Nanobody mutants against a Sinocyclocheilus C-type lectin domain-containing protein

Target, a C-type lectin domain-containing protein from Sinocyclocheilus (possibly a single domain of it): VEFLSLSLCRKVELMVTDNCMSLMCVAFSQLRVSNKYVFVPEKVNWRDAQTYCRQHYTDIATVNNQQDNDNVLKTLANENGWIGLYRTSGTTPLIWSDGSKFTYADWEPGQPSNNNNIQWCVNIYEKHWNDQECYFKFPFVCHLELKVQFTQK

Starting nanobody, numbered sequentially like the target: QVQLQESGGGLVQAGGSLRLSCAASGSEEEPDRMGWYRQAPGKEREQVAGIFNDGDKSYADSVKGRFTISRDNDTVYLQMNSLKPEDTAVYYCAAYQRKKRGSGSPEYYWGQGTQVTVSS

Modelled complex:
């Protein structure tokens, strides 16, 4: 029953018009938070993509494992797009925008190249990860995290 | 093989203007993006402006409203207005091409650079 109710609420929320999600998900989602990916087709630089995702959703997408990667690829539907991996200078490690630990990657063979230390941002290009200049314009993927806070006494 | 020839650098007083040019030759394929980059002594190379083959443009925040990139056939221009001493750097033209992995071709072709010096 709980799995059926949670699955139904997620499907209904994507349809936008159902009150079931707000009531049923509050009752069940007080135990968990789910990550969802959203494709945004506007081509913008990485920083503008991050800003948009933080304003309208949670953050630009984080990918922690193979299942996340498969979900992002499905969301992209063969489009290229920015994800939330970046570096703050040409020589610093890559980090996730949301602060998640960087442990999983799906690099295109030979990547990251970081040509002349100017490729500080990461997109998915032709289904694999590629580092690129942050000023290049691509569509992008945000993640949406539903957060339900309950105070217990 | 793409060859890039830059021109238009020099010495100019603060508040002045310069126009950089970069002519591309030696390739049958149009680059995906042409751009201007700069590097001051002791600093990392940074993007100044870029133009994609579909006409979309990008600018570094530090130059927005002052610099304009444009393209006329195989030549890319950077109009630099309201120049400041902090704009002093070697300016590089670059052509970017996404190539199939394993081809051996570089993603970037760079010019030799042209010095821009803005005196106070």

All structures and effects here are model predictions, with no experimental testing behind them.

The first mutant combines Arg33→Leu in CDR1 with Arg98→Ile in CDR3. Arg33 forms a salt bridge with the target's Glu133 and rests against its Phe136, while Arg98 lies on target Tyr125 and hydrogen-bonds to Asn130. The pair is likely a major setback. The model cannot place this mutant reliably. Neither aliphatic replacement can make arginine's polar bonds, but the two effects cannot be separated.

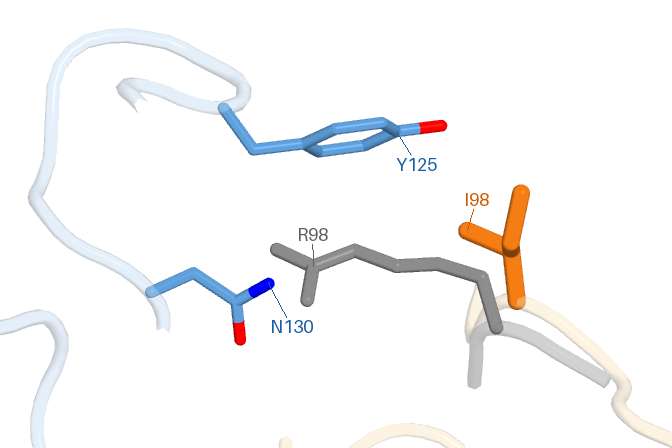
Arg98→Ile overlaid on the parent's pose near Tyr125 and Asn130, with the old side chain gray, the new one orange and target residues blue. Here and below, any dashes link polar atoms that lie close in one sampled model; a bond that most other predictions lack is treated as absent in the text.

Tyr108→Lys replaces a CDR3 ring that sits against the target's Asn115, Ile118 and Glu133 and hydrogen-bonds to Gln132 and Glu133. It is a large predicted loss for binding, and no dependable pose emerges. Lysine could in principle pair with Glu133, but a flexible chain probably cannot stand in for the broad ring.

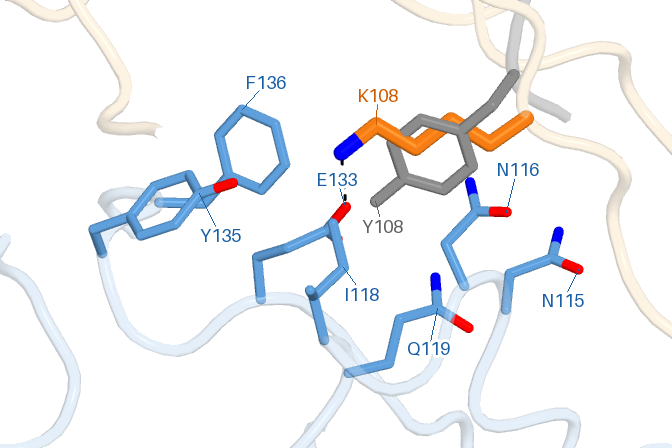
Tyr108→Lys among target residues including Asn115, Ile118 and Glu133.

Ser58→Leu changes a small CDR2 residue that touches the target's Tyr135. Predicted affinity drops sharply. The binding geometry becomes uncertain, so contacts offer no explanation, though a bulky hydrophobic group may fit poorly here.

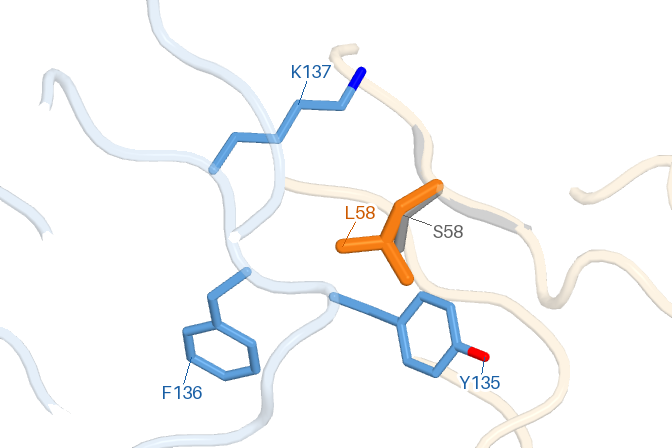
Ser58→Leu overlaid on the parent's pose, beside target Tyr135, Phe136 and Lys137.

Ser58→Asp alters the same contact with target Tyr135. It is likely a wash. Aspartate still touches the ring, which suggests that a short polar side chain is acceptable even when charged. The parent keeps serine.

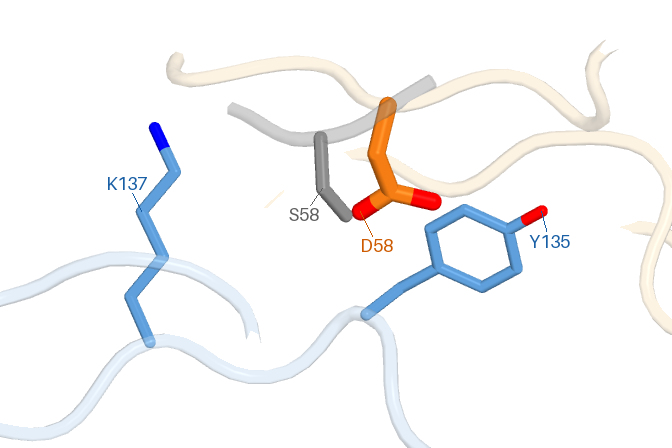
Ser58→Asp with target Tyr135 and Lys137.

Tyr59→His and Tyr108→Leu come together. Tyr59, in CDR2, only grazes the target's Tyr135, whereas Tyr108 has its extensive contacts around Ile118 and Glu133. The combination is a heavy predicted loss for binding, with no trustworthy pose. Losing the ring and hydroxyl at 108 is the more obvious suspect, although His59 may contribute.

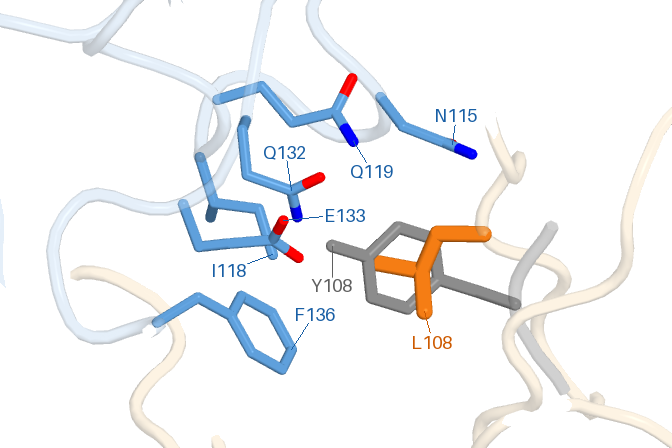
Tyr108→Leu with target residues including Ile118, Gln132 and Glu133.

Tyr108→Val puts a short, branched residue in place of the ring that spans target Asn115, Ile118 and Glu133. Modelled affinity falls steeply, and the nanobody again has no well-defined placement. Valine presumably lacks both the reach to cover this patch and a group to bond with it.

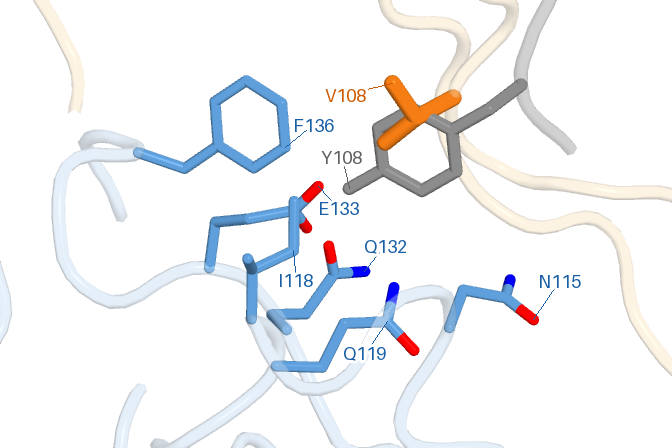
Tyr108→Val near target Asn115, Ile118, Gln132 and Glu133.

Arg33→Trp changes the residue that pairs with the target's Glu133 and leans on Phe136. It is likely a severe setback. No reliable complex is predicted. Tryptophan offers a surface for Phe136 but no charge for Glu133, so the salt bridge may matter more than extra aromatic area.

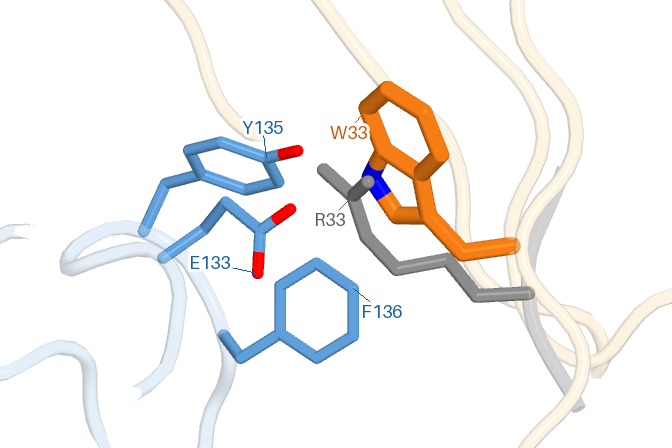
Arg33→Trp beside target Glu133, Tyr135 and Phe136.

Arg98→Tyr replaces the arginine that contacts target Tyr125 and Asn130. It is a predicted gain for binding, and the mutant becomes the parent. Tyr98 gives up the Asn130 hydrogen bond but nestles against Tyr125, Phe136 and Phe138, an aromatic cluster that plausibly prefers a ring to a charge. Elsewhere, binder Arg45 reaches target Asn116, Lys99 meets Gln111, and Arg101 bonds to the backbone of Glu126, while binder Glu107 loses its bond to Asn115.

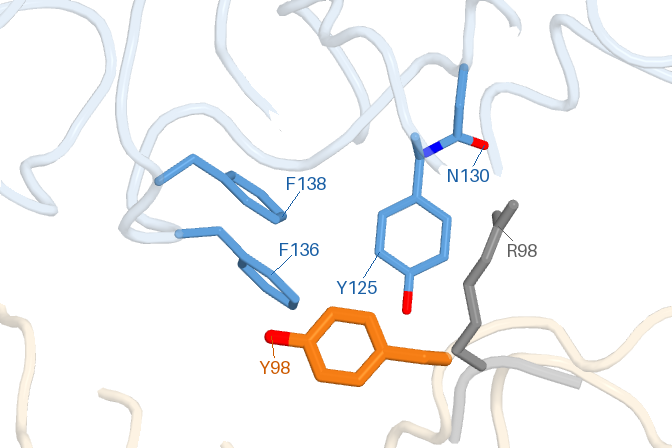
Arg98→Tyr with target Tyr125, Asn130, Phe136 and Phe138.

Ser58→Tyr is paired with Ser105→Asn. In this parent Ser58 just brushes the target's Tyr135, and Ser105 in CDR3 has no lasting target contact. Predicted affinity goes down. Tyr58 lies against Tyr135 and Asn105 stays free, but binder Lys57 loses its backbone hydrogen bond to target Lys137, and Lys99 leaves Gln111. The larger ring may displace its neighbors, though this pair alone cannot establish that.

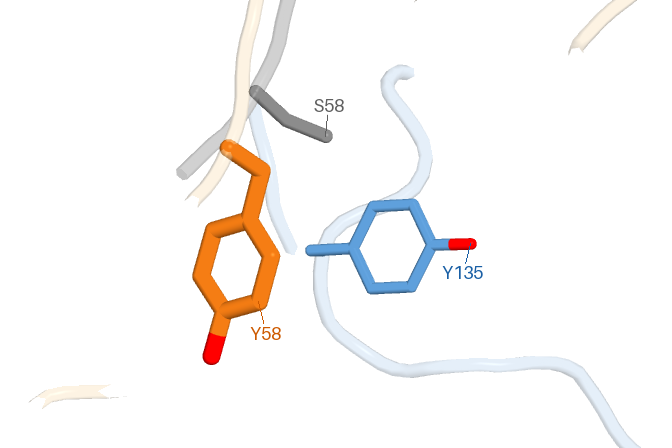
Ser58→Tyr next to target Tyr135.

Ser105→Asn alone changes only the serine that stays clear of the target. It is likely a wash, and the parent is unchanged. Asparagine finds no steady partner either, which points to Tyr58 as the cause of the preceding decline.

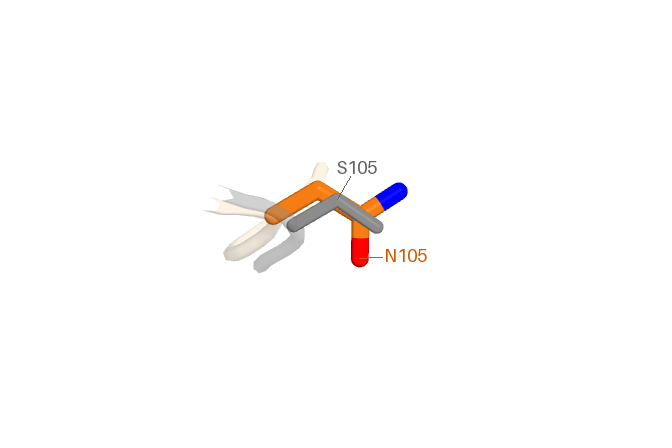
Ser105→Asn, with no target residue close enough to draw.

Lys100→Arg changes another CDR3 residue with no persistent target contact. It is predicted to be binding-neutral and is not kept. Arg100 preserves the charge and remains unengaged. The backbone bond from binder Lys57 to target Lys137 disappears, apparently at little cost.

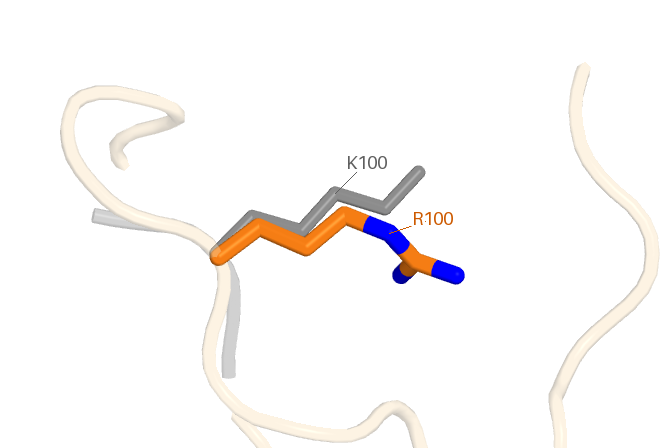
Lys100→Arg, with no target residue within drawing range.

Lys99→Arg is combined with Ser105→Asn. In the parent, Lys99 of CDR3 touches the target's Gln111 and hydrogen-bonds to Asn130, and Ser105 is uninvolved. Predicted affinity rises, and both mutations pass into the new parent. Arg99 retains the Asn130 bond and now rests against target Glu108, while Asn105 makes no steady contact. Since Asn105 alone is neutral, Arg99 is the probable source, perhaps because its broad, positive guanidinium group can serve both the amide and the acidic neighbor.

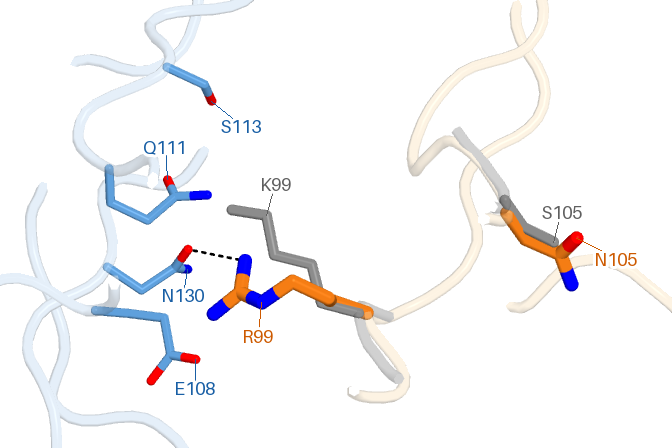
Lys99→Arg and Ser105→Asn, with target Glu108, Gln111, Ser113 and Asn130.

Tyr59→Phe and Tyr108→Phe each remove a hydroxyl. Tyr59 skims target Tyr135, while Tyr108 now contacts Asn115, Ile118, Gln119 and Glu133 and hydrogen-bonds to the last two. The pair is likely a setback. Phe59 skims Tyr135 as before, and Phe108 stays on Asn115, Ile118 and Gln119 but loses both hydrogen bonds and the Glu133 contact. This suggests that the hydroxyl at 108 matters, though the mutation is not tested alone.

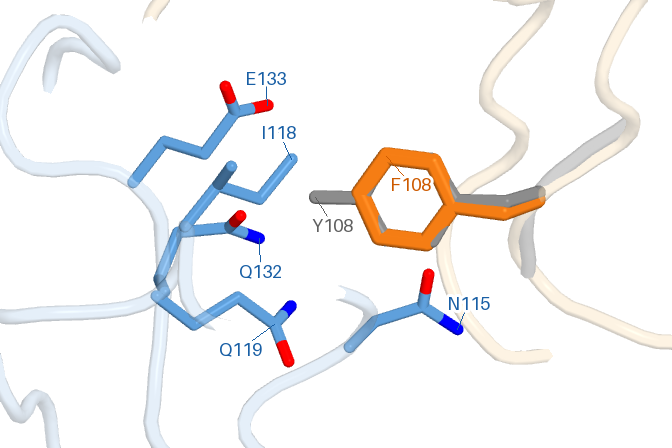
Tyr108→Phe among target Asn115, Ile118, Gln119, Gln132 and Glu133.

Ser58→Tyr by itself enlarges the serine that touches target Tyr135. It is a predicted loss for binding. Tyr58 meets the same residue and gains no other partner, so the contacts do not explain the decline. It fits a preference for short side chains here, although size cannot be everything, since the smaller leucine fares worse in its own comparison.

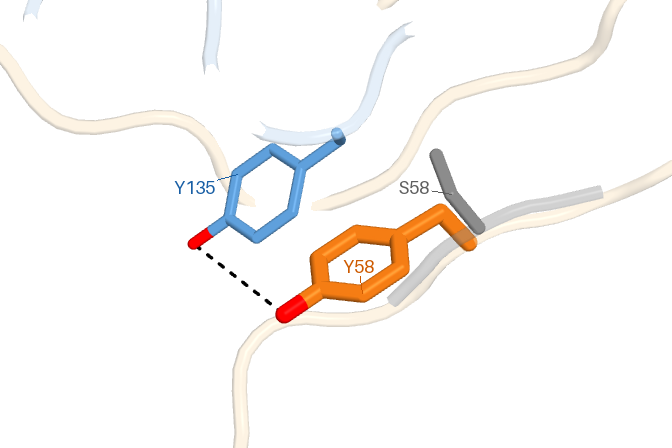
Ser58→Tyr as a single mutation, beside target Tyr135.

Ser58→Tyr next comes with Gly102→Leu. Ser58 adjoins the target's Tyr135, and Gly102 in CDR3 has no stable target contact. Computed affinity is far lower. Tyr58 touches Tyr135 and Leu102 finds no partner. Binder Arg33 and Phe52 pick up contacts with Tyr135, but the Arg33 salt bridge to Glu133 is lost, along with binder Asp56's contact with Lys137 and Tyr108's bond to Gln119. The drop exceeds that for Tyr58 alone, so Leu102 probably adds to it, perhaps by restricting the loop.

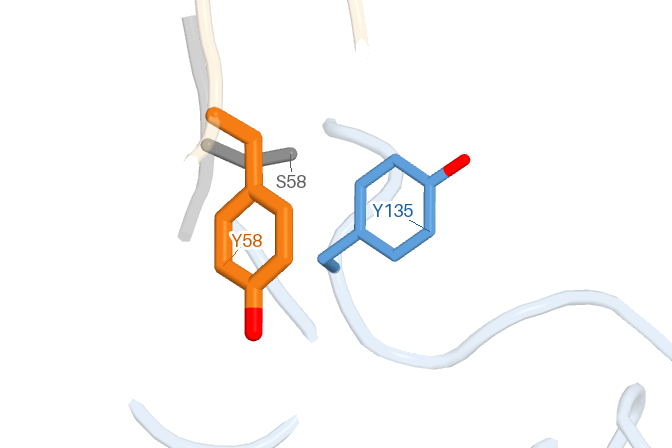
Ser58→Tyr in the mutant also carrying Gly102→Leu, with target Tyr135.

Another mutant joins Ser58→Tyr, at the Tyr135 contact, to Tyr96→Val. Tyr96 in CDR3 hydrogen-bonds to the target's Gln132 and lies against Phe136. Together they are likely a major setback. Tyr58 still meets Tyr135, Val96 keeps only Phe136, and the nanobody shifts on the target. Binder Tyr37 and Phe52 engage Tyr135, and Tyr98 bonds to Gln132 but leaves Phe136. Arg99 loses target Asn130, and Arg101 loses a salt bridge to Glu108. Valine cannot make tyrosine's hydrogen bond and seems to compound the cost of Tyr58, possibly by unseating CDR3.

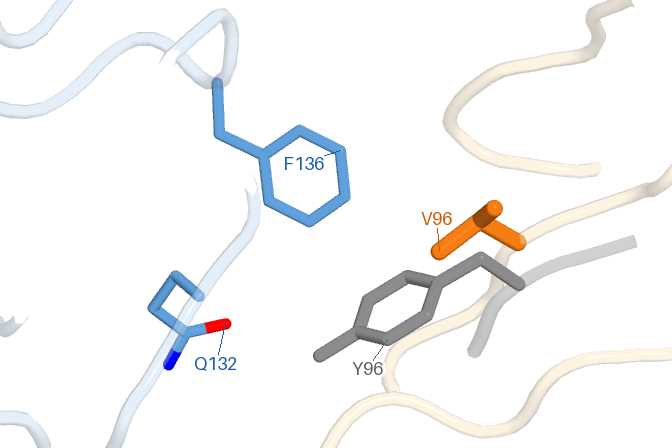
Tyr96→Val with target Gln132 and Phe136.

Lys100→Arg and Gly102→Leu change two CDR3 residues that make no sustained contact with the target. The pair is a predicted loss for binding. Neither replacement finds a partner, but Arg101 between them loses its salt bridge to target Glu108 and its bond to the Glu126 backbone, and binder Glu44 comes off Ser89. Arg100 is neutral in the earlier parent, so the likelier cause is that leucine disfavors a loop shape that glycine allows.

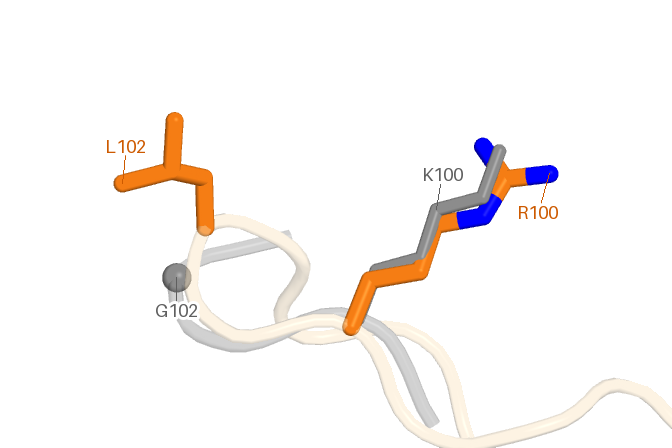
Lys100→Arg and Gly102→Leu, with no target residue near enough to show.

The best design overall carries Arg98→Tyr, Lys99→Arg and Ser105→Asn. It is predicted to bind far better than the starting nanobody, with moderate confidence in the modelled interface.

Final sequence: QVQLQESGGGLVQAGGSLRLSCAASGSEEEPDRMGWYRQAPGKEREQVAGIFNDGDKSYADSVKGRFTISRDNDTVYLQMNSLKPEDTAVYYCAAYQYRKRGSGNPEYYWGQGTQVTVSS

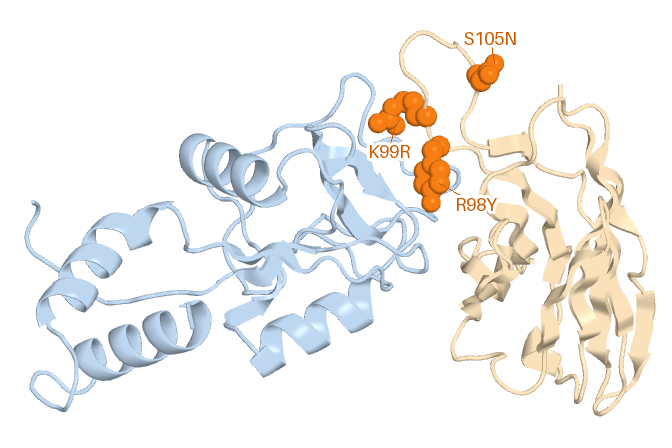
The final complex, with the target pale blue, the nanobody pale orange and side chains that differ from the start as orange spheres.

The predictions favor a binder that covers this target's aromatic residues with rings and meets its acidic ones with arginines. That means tyrosine at binder position 98 for the Tyr125, Phe136 and Phe138 cluster, tyrosine at 96 for Gln132 and Phe136, and tyrosine at 108 to cover Ile118 and bond to Gln119 and Glu133. Arg33 pairs with target Glu133, and Arg99 and Arg101 address Glu108, Asn130 and the Glu126 backbone. Framework residues Tyr37, Glu44, Arg45, Gln47 and Trp110 and CDR2 residues Phe52 and Asp56 also form part of the modelled interface, but are never varied.

Position 58 does best with a short polar residue, serine or aspartate, and 102 is probably best left as glycine. Positions 100 and 105 tolerate the conservative swaps tried. The models disfavor leucine or tyrosine at 58, giving up the charge at 33, and replacing the tyrosines at 96 or 108, though some of that evidence comes from double mutants.